# Tuning a minibinder against a PAAR motif protein

The target is a PAAR motif protein from Pseudomonadota, or possibly one domain of it.

Target sequence: MHRPVIVLNDPTSHGGKVMTASSSMEIDGMPVALLHDLVSCPKHGPNKIIECDVGYQEGGRGVVVHYCKTECGAVVRATQTAVDF

The starting design is a 94-residue minibinder: GEEEEEEEEEELNLRRVLKQADLVIAAAEGGKRLRVSRSPLQKFSERVLRAMVRRLRDFLRESGLPDRSLAKRRVRAHVRKIQAVIEEKRRRRQ

This is the structural model for those sequences.
């Protein structure tokens, strides 16, 4: 199963979006999100992404992929599908 | 011991760079530009970086895409970036 990589501004299932993206990698100018990057949430306010893929990490923070969970129970949804894990 | 820990870290680093190579390839085939800053590459050993170059060059040789395609140009640009880091490391050793 391949899960596309999450970048800055990708939506959450709670109507929020990825607010920070700390990776040294970017896809078409949008930085890739890592574990513990922040999402917004209309219901719960800003909170952290708490899941990641283990196949690539930067400083102990793995790359966030499609359907990774947030602290508030949302999942992040990838808008690009070319780069996946 | 300490030697075993270094070998395990080197193996993990190898997996990391090969994954990055696969991401560069996937982006290129999907019409996206994946860029990586140079600073993280500087931490990897020459041996690990050479393995990354080899994976990317294997794609360039084995892909059915035209040699002048944008996808292959993007992969070659990434290879050049890695090679520059390798050459810098070699000069500092000599």
């Amino acid at each position: 199963m391949h899960r596309p990589v999450i970048v800055l501004n990708d939506p959450t299932s709670h109507g929020g979006k990825v607010m920070t993206a700390s990776s040294s990698m970017e896809i078409d100018g949008m930085p890739v999100a890592l574990l513990h990057d922040l999402v917004s949430c209309p219901k719960h306010g800003p909170n952290k992404i708490i899941e990641c893929d283990v196949g690539y990490q930067e400083g102990g923070r793995g790359v966030v992929v499609h359907y990774c969970k947030t602290e508030c129970g949302a999942v992040v949804r990838a808008t690009q599908t070319a780069v996946d894990f | 011991g300490e030697e075993e820990e270094e070998e395990e870290e080197e193996e993990l680093n190898l997996r990391r760079v090969l994954k990055q190579a696969d991401l560069v390839i996937a982006a290129a085939e999907g019409g996206k530009r994946l860029r990586v800053s140079r600073s993280p590459l500087q931490k990897f050993s020459e041996r690990v970086l050479r393995a990354m170059v080899r994976r990317l060059r294997d794609f360039l040789r084995e892909s059915g895409l035209p040699d002048r395609s944008l996808a292959k140009r993007r992969v070659r640009a990434h290879v050049r970036k890695i090679q520059a880091v390798i050459e810098e490391k070699r000069r500092r050793r000599q």

Its first helix lies against the target, with Lys19 on target Tyr56 and Phe85, Gln20 hydrogen-bonded to Tyr56, and Leu23 on Met25, Val83 and Phe85. Next comes a short strand with flanking loops, where binder Arg33, Arg35 and Ser37 pair their backbones with target Asp28, Glu26 and Ser24. Around this seam, binder Lys32 forms a salt bridge with target Asp28, Leu34 meets Val83, and Pro40 rests on Ser24.

All structures and binding effects here are computed predictions, not experimental measurements. Each mutant is compared with the parent sequence, the best design up to that point.

## 1. A26P, A27Y and R35Y

Problem: What happens with two replacements in the binder's first helix and one in its strand?

Solution: The mutant is predicted to be strongly deleterious, with no reliable pose. Binder Ala26 and Ala27 previously grazed target Ala82, while Arg35 paired with Glu26. Proline may disrupt the helix, or tyrosine may crowd the interface, but the effects cannot be separated.

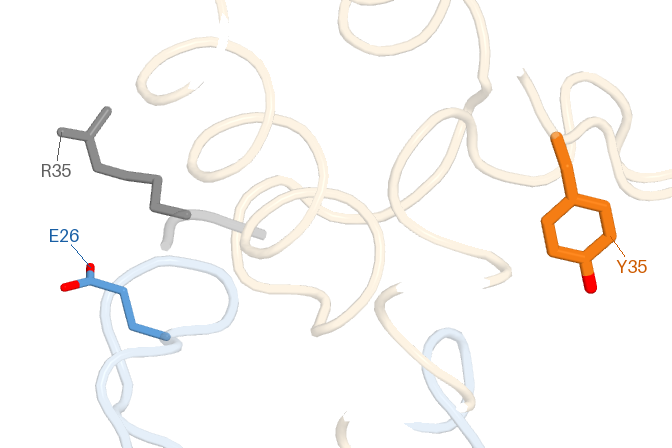
R35Y near target Glu26, overlaid on the earlier pose, with the old side chain gray, the new one orange and target residues blue. The close-ups each come from a single predicted structure, whose polar contacts are dashed; the description keeps to bonds found in a majority of the models.

## 2. K32L

Problem: How does leucine compare with lysine in the loop before the binder's strand?

Solution: It is predicted to be neutral, and the parent stays. Leu32 gives up the salt bridge to target Asp28, still lies against Ile27, Asp28 and Ala82, and adds Gln80. Binder Leu34 loses target Val83. The salt bridge appears replaceable.

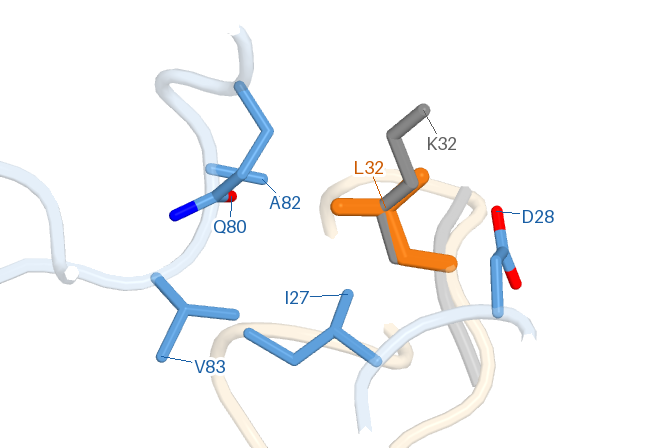
K32L with target Ile27, Asp28, Gln80, Ala82 and Val83.

## 3. A26V

Problem: What does a branched side chain do at binder position 26?

Solution: No real change in binding is expected, so the parent is kept. Alanine skimmed target Ala82, and valine skims both Ala82 and Val83, while binder Leu34 loses Val83. The added bulk seems to find little to grip.

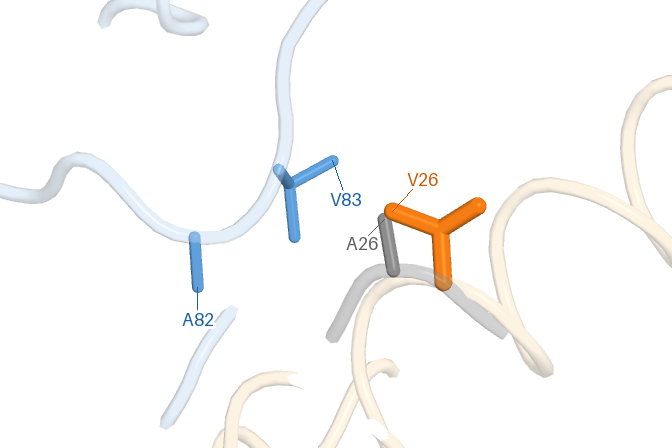
A26V beside target Ala82 and Val83.

## 4. K32E

Problem: What follows from reversing the charge at binder position 32?

Solution: This is expected to hurt badly, and the binder no longer settles into a credible pose. Lys32 paired with target Asp28, which glutamate would probably repel. Since leucine is tolerated, the likely trouble is the new negative charge more than the lost salt bridge.

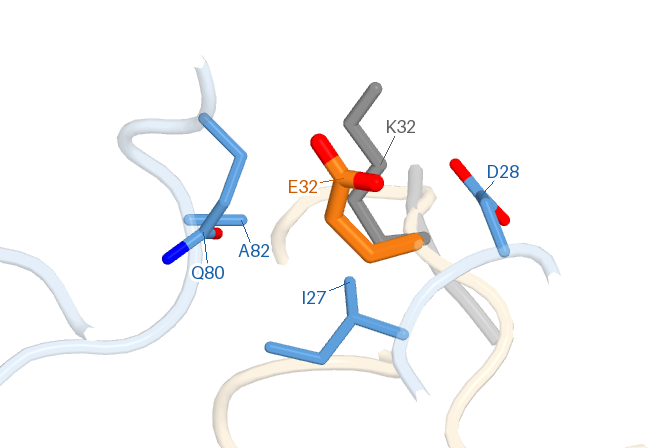
K32E with target Ile27, Asp28, Gln80 and Ala82.

## 5. L23F

Problem: How does an aromatic ring fare at position 23 of the binder's first helix?

Solution: The mutant is predicted to bind much more tightly and becomes the parent sequence. Phe23 keeps leucine's contacts with target Met25, Val83 and Phe85 and also reaches Tyr56, though binder Lys32 loses Ala82. The larger ring plausibly fills this hydrophobic patch more completely.

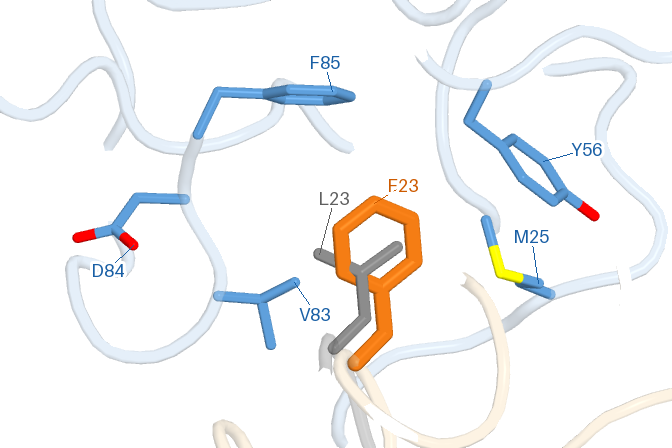
L23F among target Met25, Tyr56, Val83, Asp84 and Phe85.

## 6. R16M, K32L and R74K

Problem: What comes of changing the binder's first helix, loop and fourth helix together?

Solution: The combination is predicted to be beneficial, and all three replacements carry forward. Arg16 only brushed target Tyr56 and Gln57, whereas Met16 nestles against both. Leu32 stays on target Ile27 and Asp28 without the salt bridge, and position 74 has no lasting contact either way. Methionine's packing is a plausible explanation, but it is never tested alone.

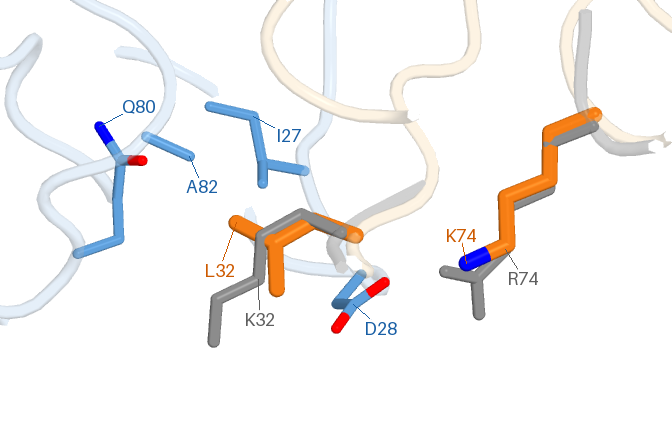
K32L and R74K, with target Ile27, Asp28, Gln80 and Ala82.

## 7. F23Y

Problem: What does adding a hydroxyl to the binder's Phe23 do?

Solution: Predicted binding becomes far weaker, so phenylalanine stays. Tyrosine touches the same target residues, Met25, Tyr56, Val83 and Phe85, and binder Leu32 gains Gln80. These contacts do not explain the drop. Burying a polar hydroxyl in a greasy patch may be the cost.

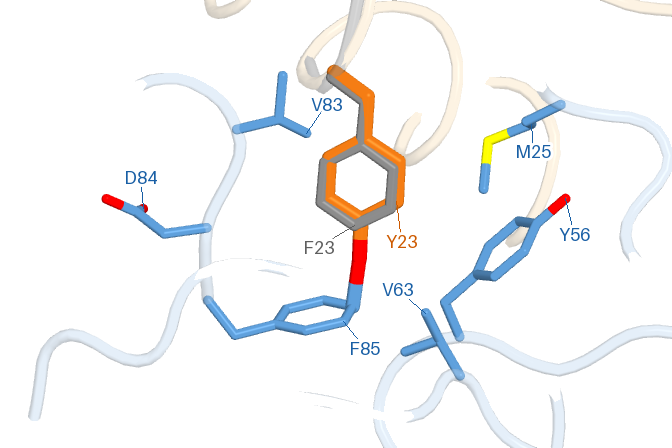
F23Y among target Met25, Tyr56, Val63, Val83, Asp84 and Phe85.

## 8. K19V, A27S and P40Q

Problem: How does the binder respond to these replacements in its first two helices?

Solution: The mutant is predicted to be severely deleterious and has no dependable pose. In the parent, Lys19 lies on target Tyr56 and Phe85, Ala27 grazes Val83, and Pro40 meets Ser24. Valine may be too short to stand in for lysine's long hydrocarbon stem, though any of the three could be responsible.

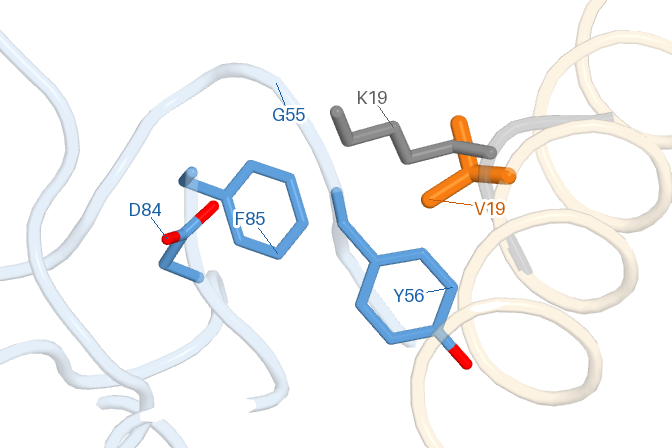
K19V with target Gly55, Tyr56, Asp84 and Phe85.

## 9. A27I, R33Y and S37F

Problem: What happens with bulky side chains in the binder's first helix and on both sides of its strand?

Solution: They are expected to hurt greatly, leaving the binder's placement uncertain. Binder Arg33 and Ser37 held the ends of the seam at target Asp28 and Ser24, and Ala27 sat lightly against Val83. Crowding or a disturbed seam could each account for the result.

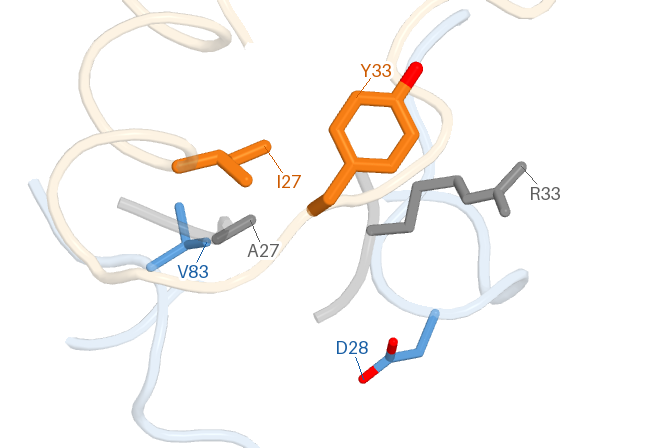
R33Y and A27I with target Asp28 and Val83.

## 10. F23A

Problem: What is the effect of trimming binder position 23 to a methyl group?

Solution: The mutant is predicted to bind more weakly and is set aside. Ala23 retains target Phe85 but lets go of Met25, Tyr56 and Val83, and binder Lys19 also loses Tyr56. Alanine presumably leaves the patch underfilled, although it fares less poorly than tyrosine.

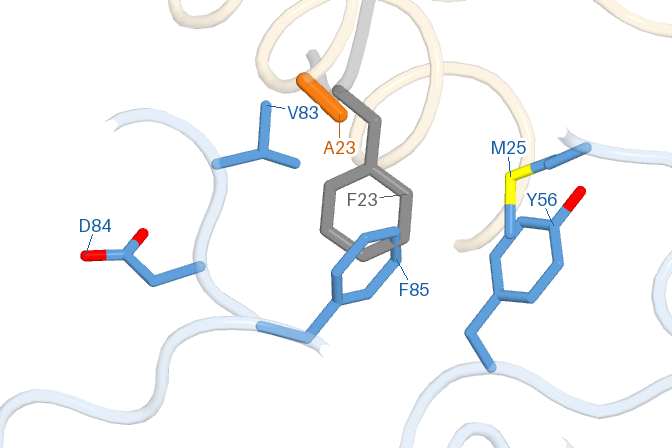
F23A among target Met25, Tyr56, Val83, Asp84 and Phe85.

## 11. M16F, A27K and L34F

Problem: What do two phenylalanines and a lysine do in the binder's first helix and strand?

Solution: A strongly deleterious effect is predicted, and no convincing pose emerges. Binder Met16 had covered target Tyr56 and Gln57, Leu34 had met Met25 and Ile27, and Ala27 had skimmed Val83. All three side chains grow, so crowding is possible, but the culprit is unknown.

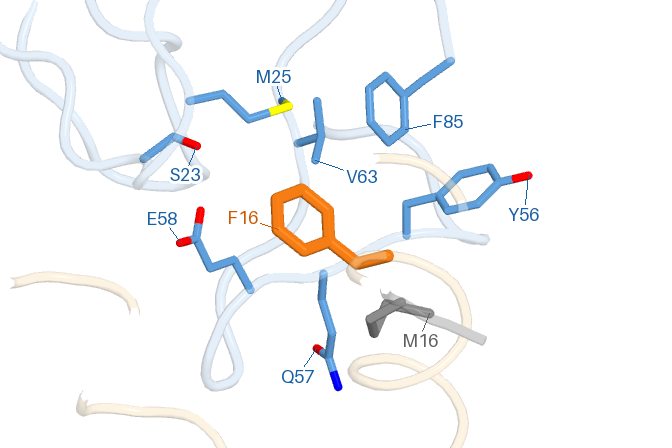
M16F with target Ser23, Met25, Tyr56, Gln57, Glu58, Val63 and Phe85.

## 12. P40G

Problem: How does glycine compare with proline in the binder's second helix?

Solution: Glycine is expected to help, and this mutant is the new parent. Pro40 rested on target Ser24, which Gly40 hardly reaches, and binder Ser37 loses a hydrogen bond to that residue's backbone. The contacts offer no explanation for the gain. Extra flexibility may let the neighboring strand settle more comfortably.

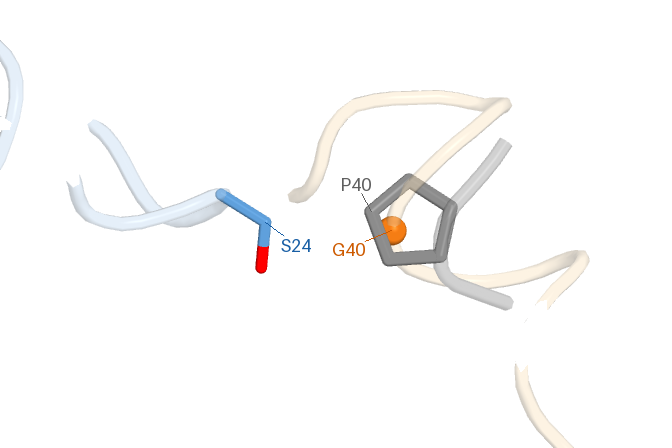
P40G beside target Ser24.

## 13. Q20L

Problem: What happens when the binder's polar Gln20 becomes hydrophobic?

Solution: The mutant is predicted to bind much more weakly, so Gln20 remains. Leucine touches target Met25 and Tyr56 but cannot make glutamine's hydrogen bond to Tyr56. Binder Lys19 also loses Tyr56 and Leu34 loses Met25 and Ile27, while Leu32 gains Gln80. The hydrogen bond may help position the surrounding interface.

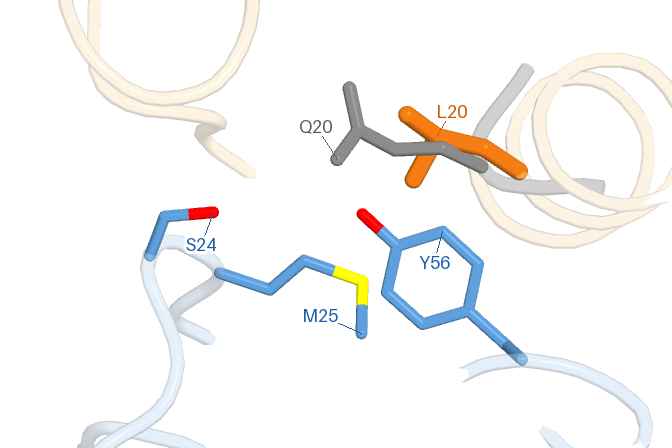
Q20L with target Ser24, Met25 and Tyr56.

## 14. S37K

Problem: What does a long, charged side chain do just after the binder's strand?

Solution: The replacement is predicted to be neutral and is not adopted. Lys37 preserves serine's backbone hydrogen bond with target Ser24 and adds packing there. This position seems to work mainly through its backbone.

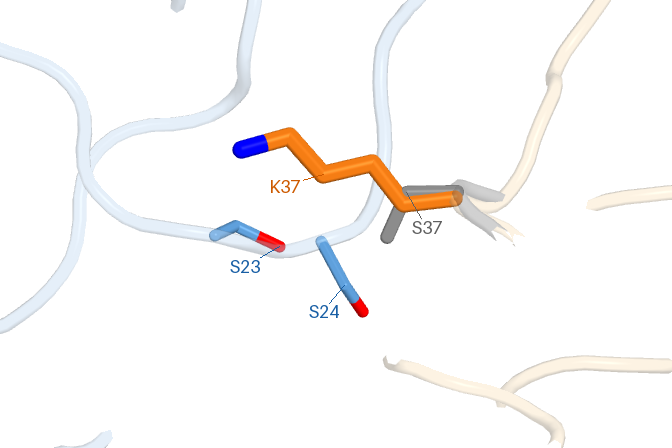
S37K near target Ser23 and Ser24.

## 15. Q20Y, L34F and S37H

Problem: How does the binder fare with rings at these three positions?

Solution: Together they are expected to hurt substantially. Binder Tyr20 loses the hydrogen bond to target Tyr56 and only grazes Met25. Phe34 keeps target Met25 and Ile27 but loses Val83, while His37 maintains the pairing with Ser24 and packs against it. The missing hydrogen bond echoes Q20L, though the other replacements may contribute.

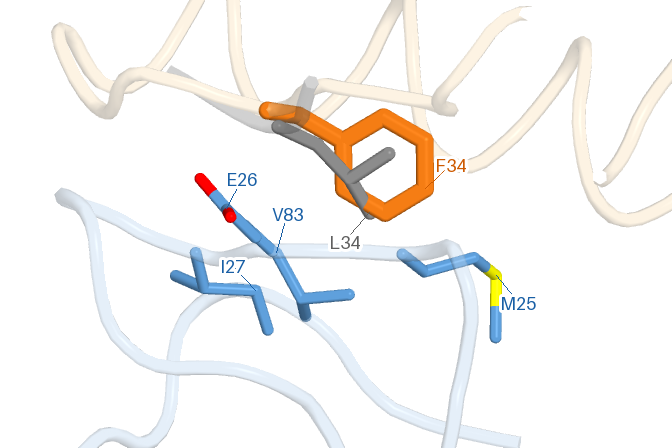
L34F with target Met25, Glu26, Ile27 and Val83.

## 16. L32M

Problem: How does methionine compare with leucine in the binder's loop?

Solution: Predicted binding is essentially unchanged, and Leu32 stays. Both residues lie against target Ile27, Asp28 and Ala82, and methionine also reaches Gln80. As with K32L, touching Gln80 brings no evident reward.

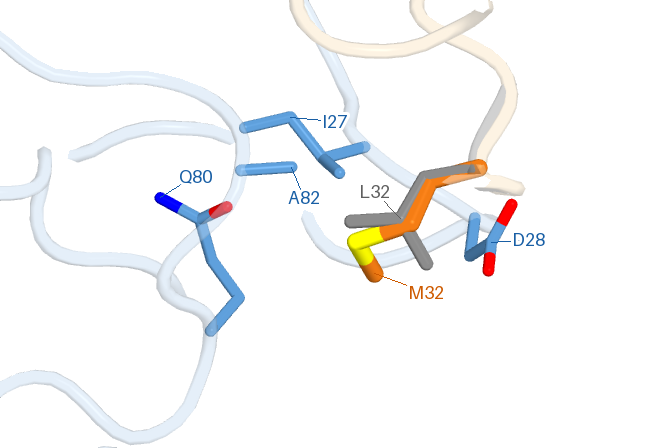
L32M with target Ile27, Asp28, Gln80 and Ala82.

## 17. D22R, G30A and L34F

Problem: What results from two replacements in the binder's first helix plus a ring in its strand?

Solution: The mutant is predicted to be deleterious, and the parent holds. Unlike Asp22, binder Arg22 engages the target, touching His2 and forming a salt bridge and hydrogen bond with Asp84. Position 30 still just skims target Ala82. Phe34, however, leaves target Met25, Ile27 and Val83 and merely brushes Glu26.

The helix appears to shift. Binder Leu12, Arg15 and Lys19 gain target Gln57, Gly55 and Asp53, respectively, while Phe23 loses Tyr56 and Phe85, and Gln20 loses Met25. New peripheral contacts apparently do not repay the lost central packing.

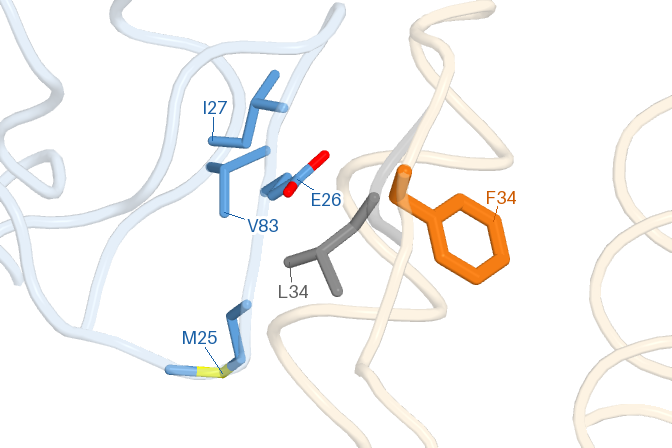
L34F alongside target Met25, Glu26, Ile27 and Val83.

## 18. R35N

Problem: What happens with a short, uncharged side chain at binder position 35?

Solution: A neutral effect is predicted, so Arg35 is retained. Asparagine loses the salt bridge with target Glu26 but keeps the backbone hydrogen bond and packing. The strand pairing seems to matter more than the charge.

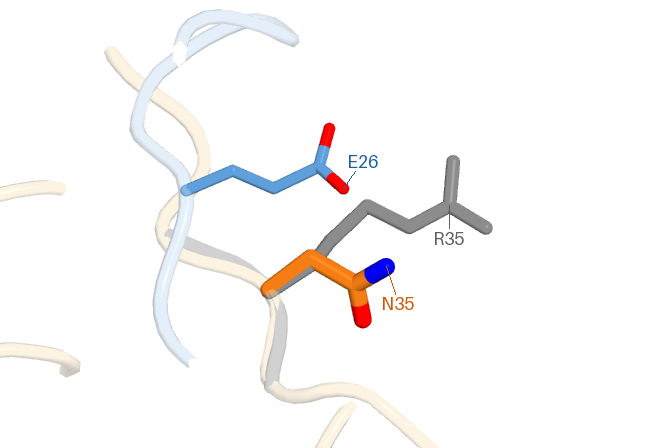
R35N opposite target Glu26.

## 19. L34M

Problem: What does an unbranched side chain do at position 34 of the binder's strand?

Solution: The mutant is predicted to bind more weakly, and leucine stays. Both residues touch target Met25, Ile27 and Val83, so the contacts leave the difference unexplained. Leucine's compact, branched shape may fit better than flexible methionine.

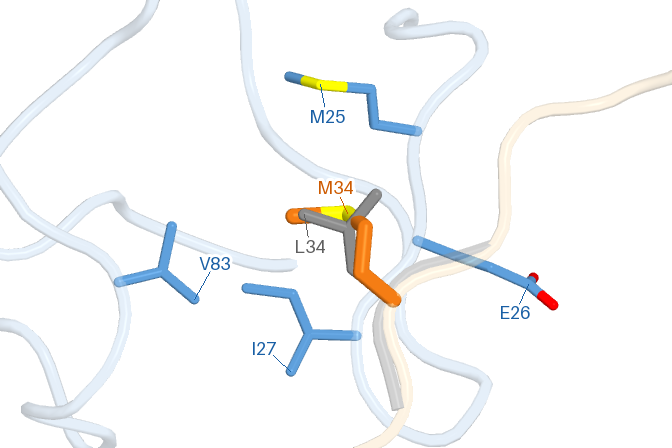
L34M with target Met25, Glu26, Ile27 and Val83.

## What this target wants from a binder

The best design is mutant 12, which carries R16M, L23F, K32L, P40G and R74K. It is predicted to bind much more tightly than the starting design, with a confidently modelled interface.

Final sequence: GEEEEEEEEEELNLRMVLKQADFVIAAAEGGLRLRVSRSGLQKFSERVLRAMVRRLRDFLRESGLPDRSLAKRKVRAHVRKIQAVIEEKRRRRQ

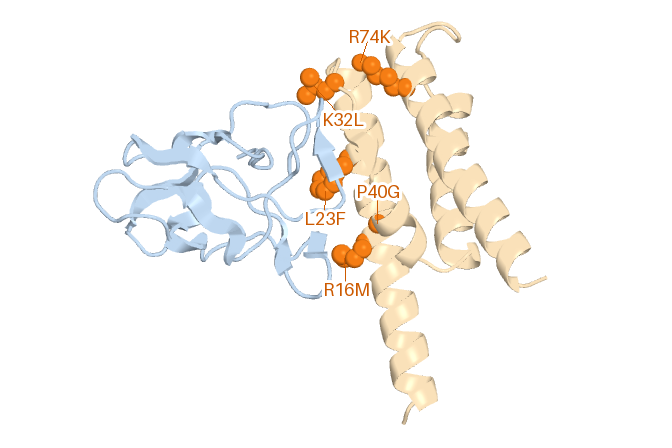
The final complex, with the target pale blue, the binder pale orange and side chains that differ from the start as orange spheres.

The predictions favor a well-fitted hydrophobic center. At binder position 23, phenylalanine spans target Met25, Tyr56, Val83 and Phe85 and outperforms leucine, alanine and tyrosine. Position 34 prefers leucine to methionine against target Met25, Ile27 and Val83. Beside them, glutamine at binder position 20 supplies a hydrogen bond to target Tyr56. The long side chains of binder Met16 and Lys19 also cover that tyrosine, though neither is tested alone.

The predictions also favor keeping the backbone seam from binder Arg33, Arg35 and Ser37 to target Asp28, Glu26 and Ser24. Side chains have some latitude at binder positions 35 and 37, position 32 accepts lysine, leucine or methionine, and glycine beats proline at position 40.

The modelled results argue against a negative charge at binder position 32, a hydroxyl on the ring at 23, and giving up the hydrogen bond at 20. Every mutant that replaces binder Ala27 or puts phenylalanine at 34 also fares poorly, but always alongside other replacements, so those are cautions only.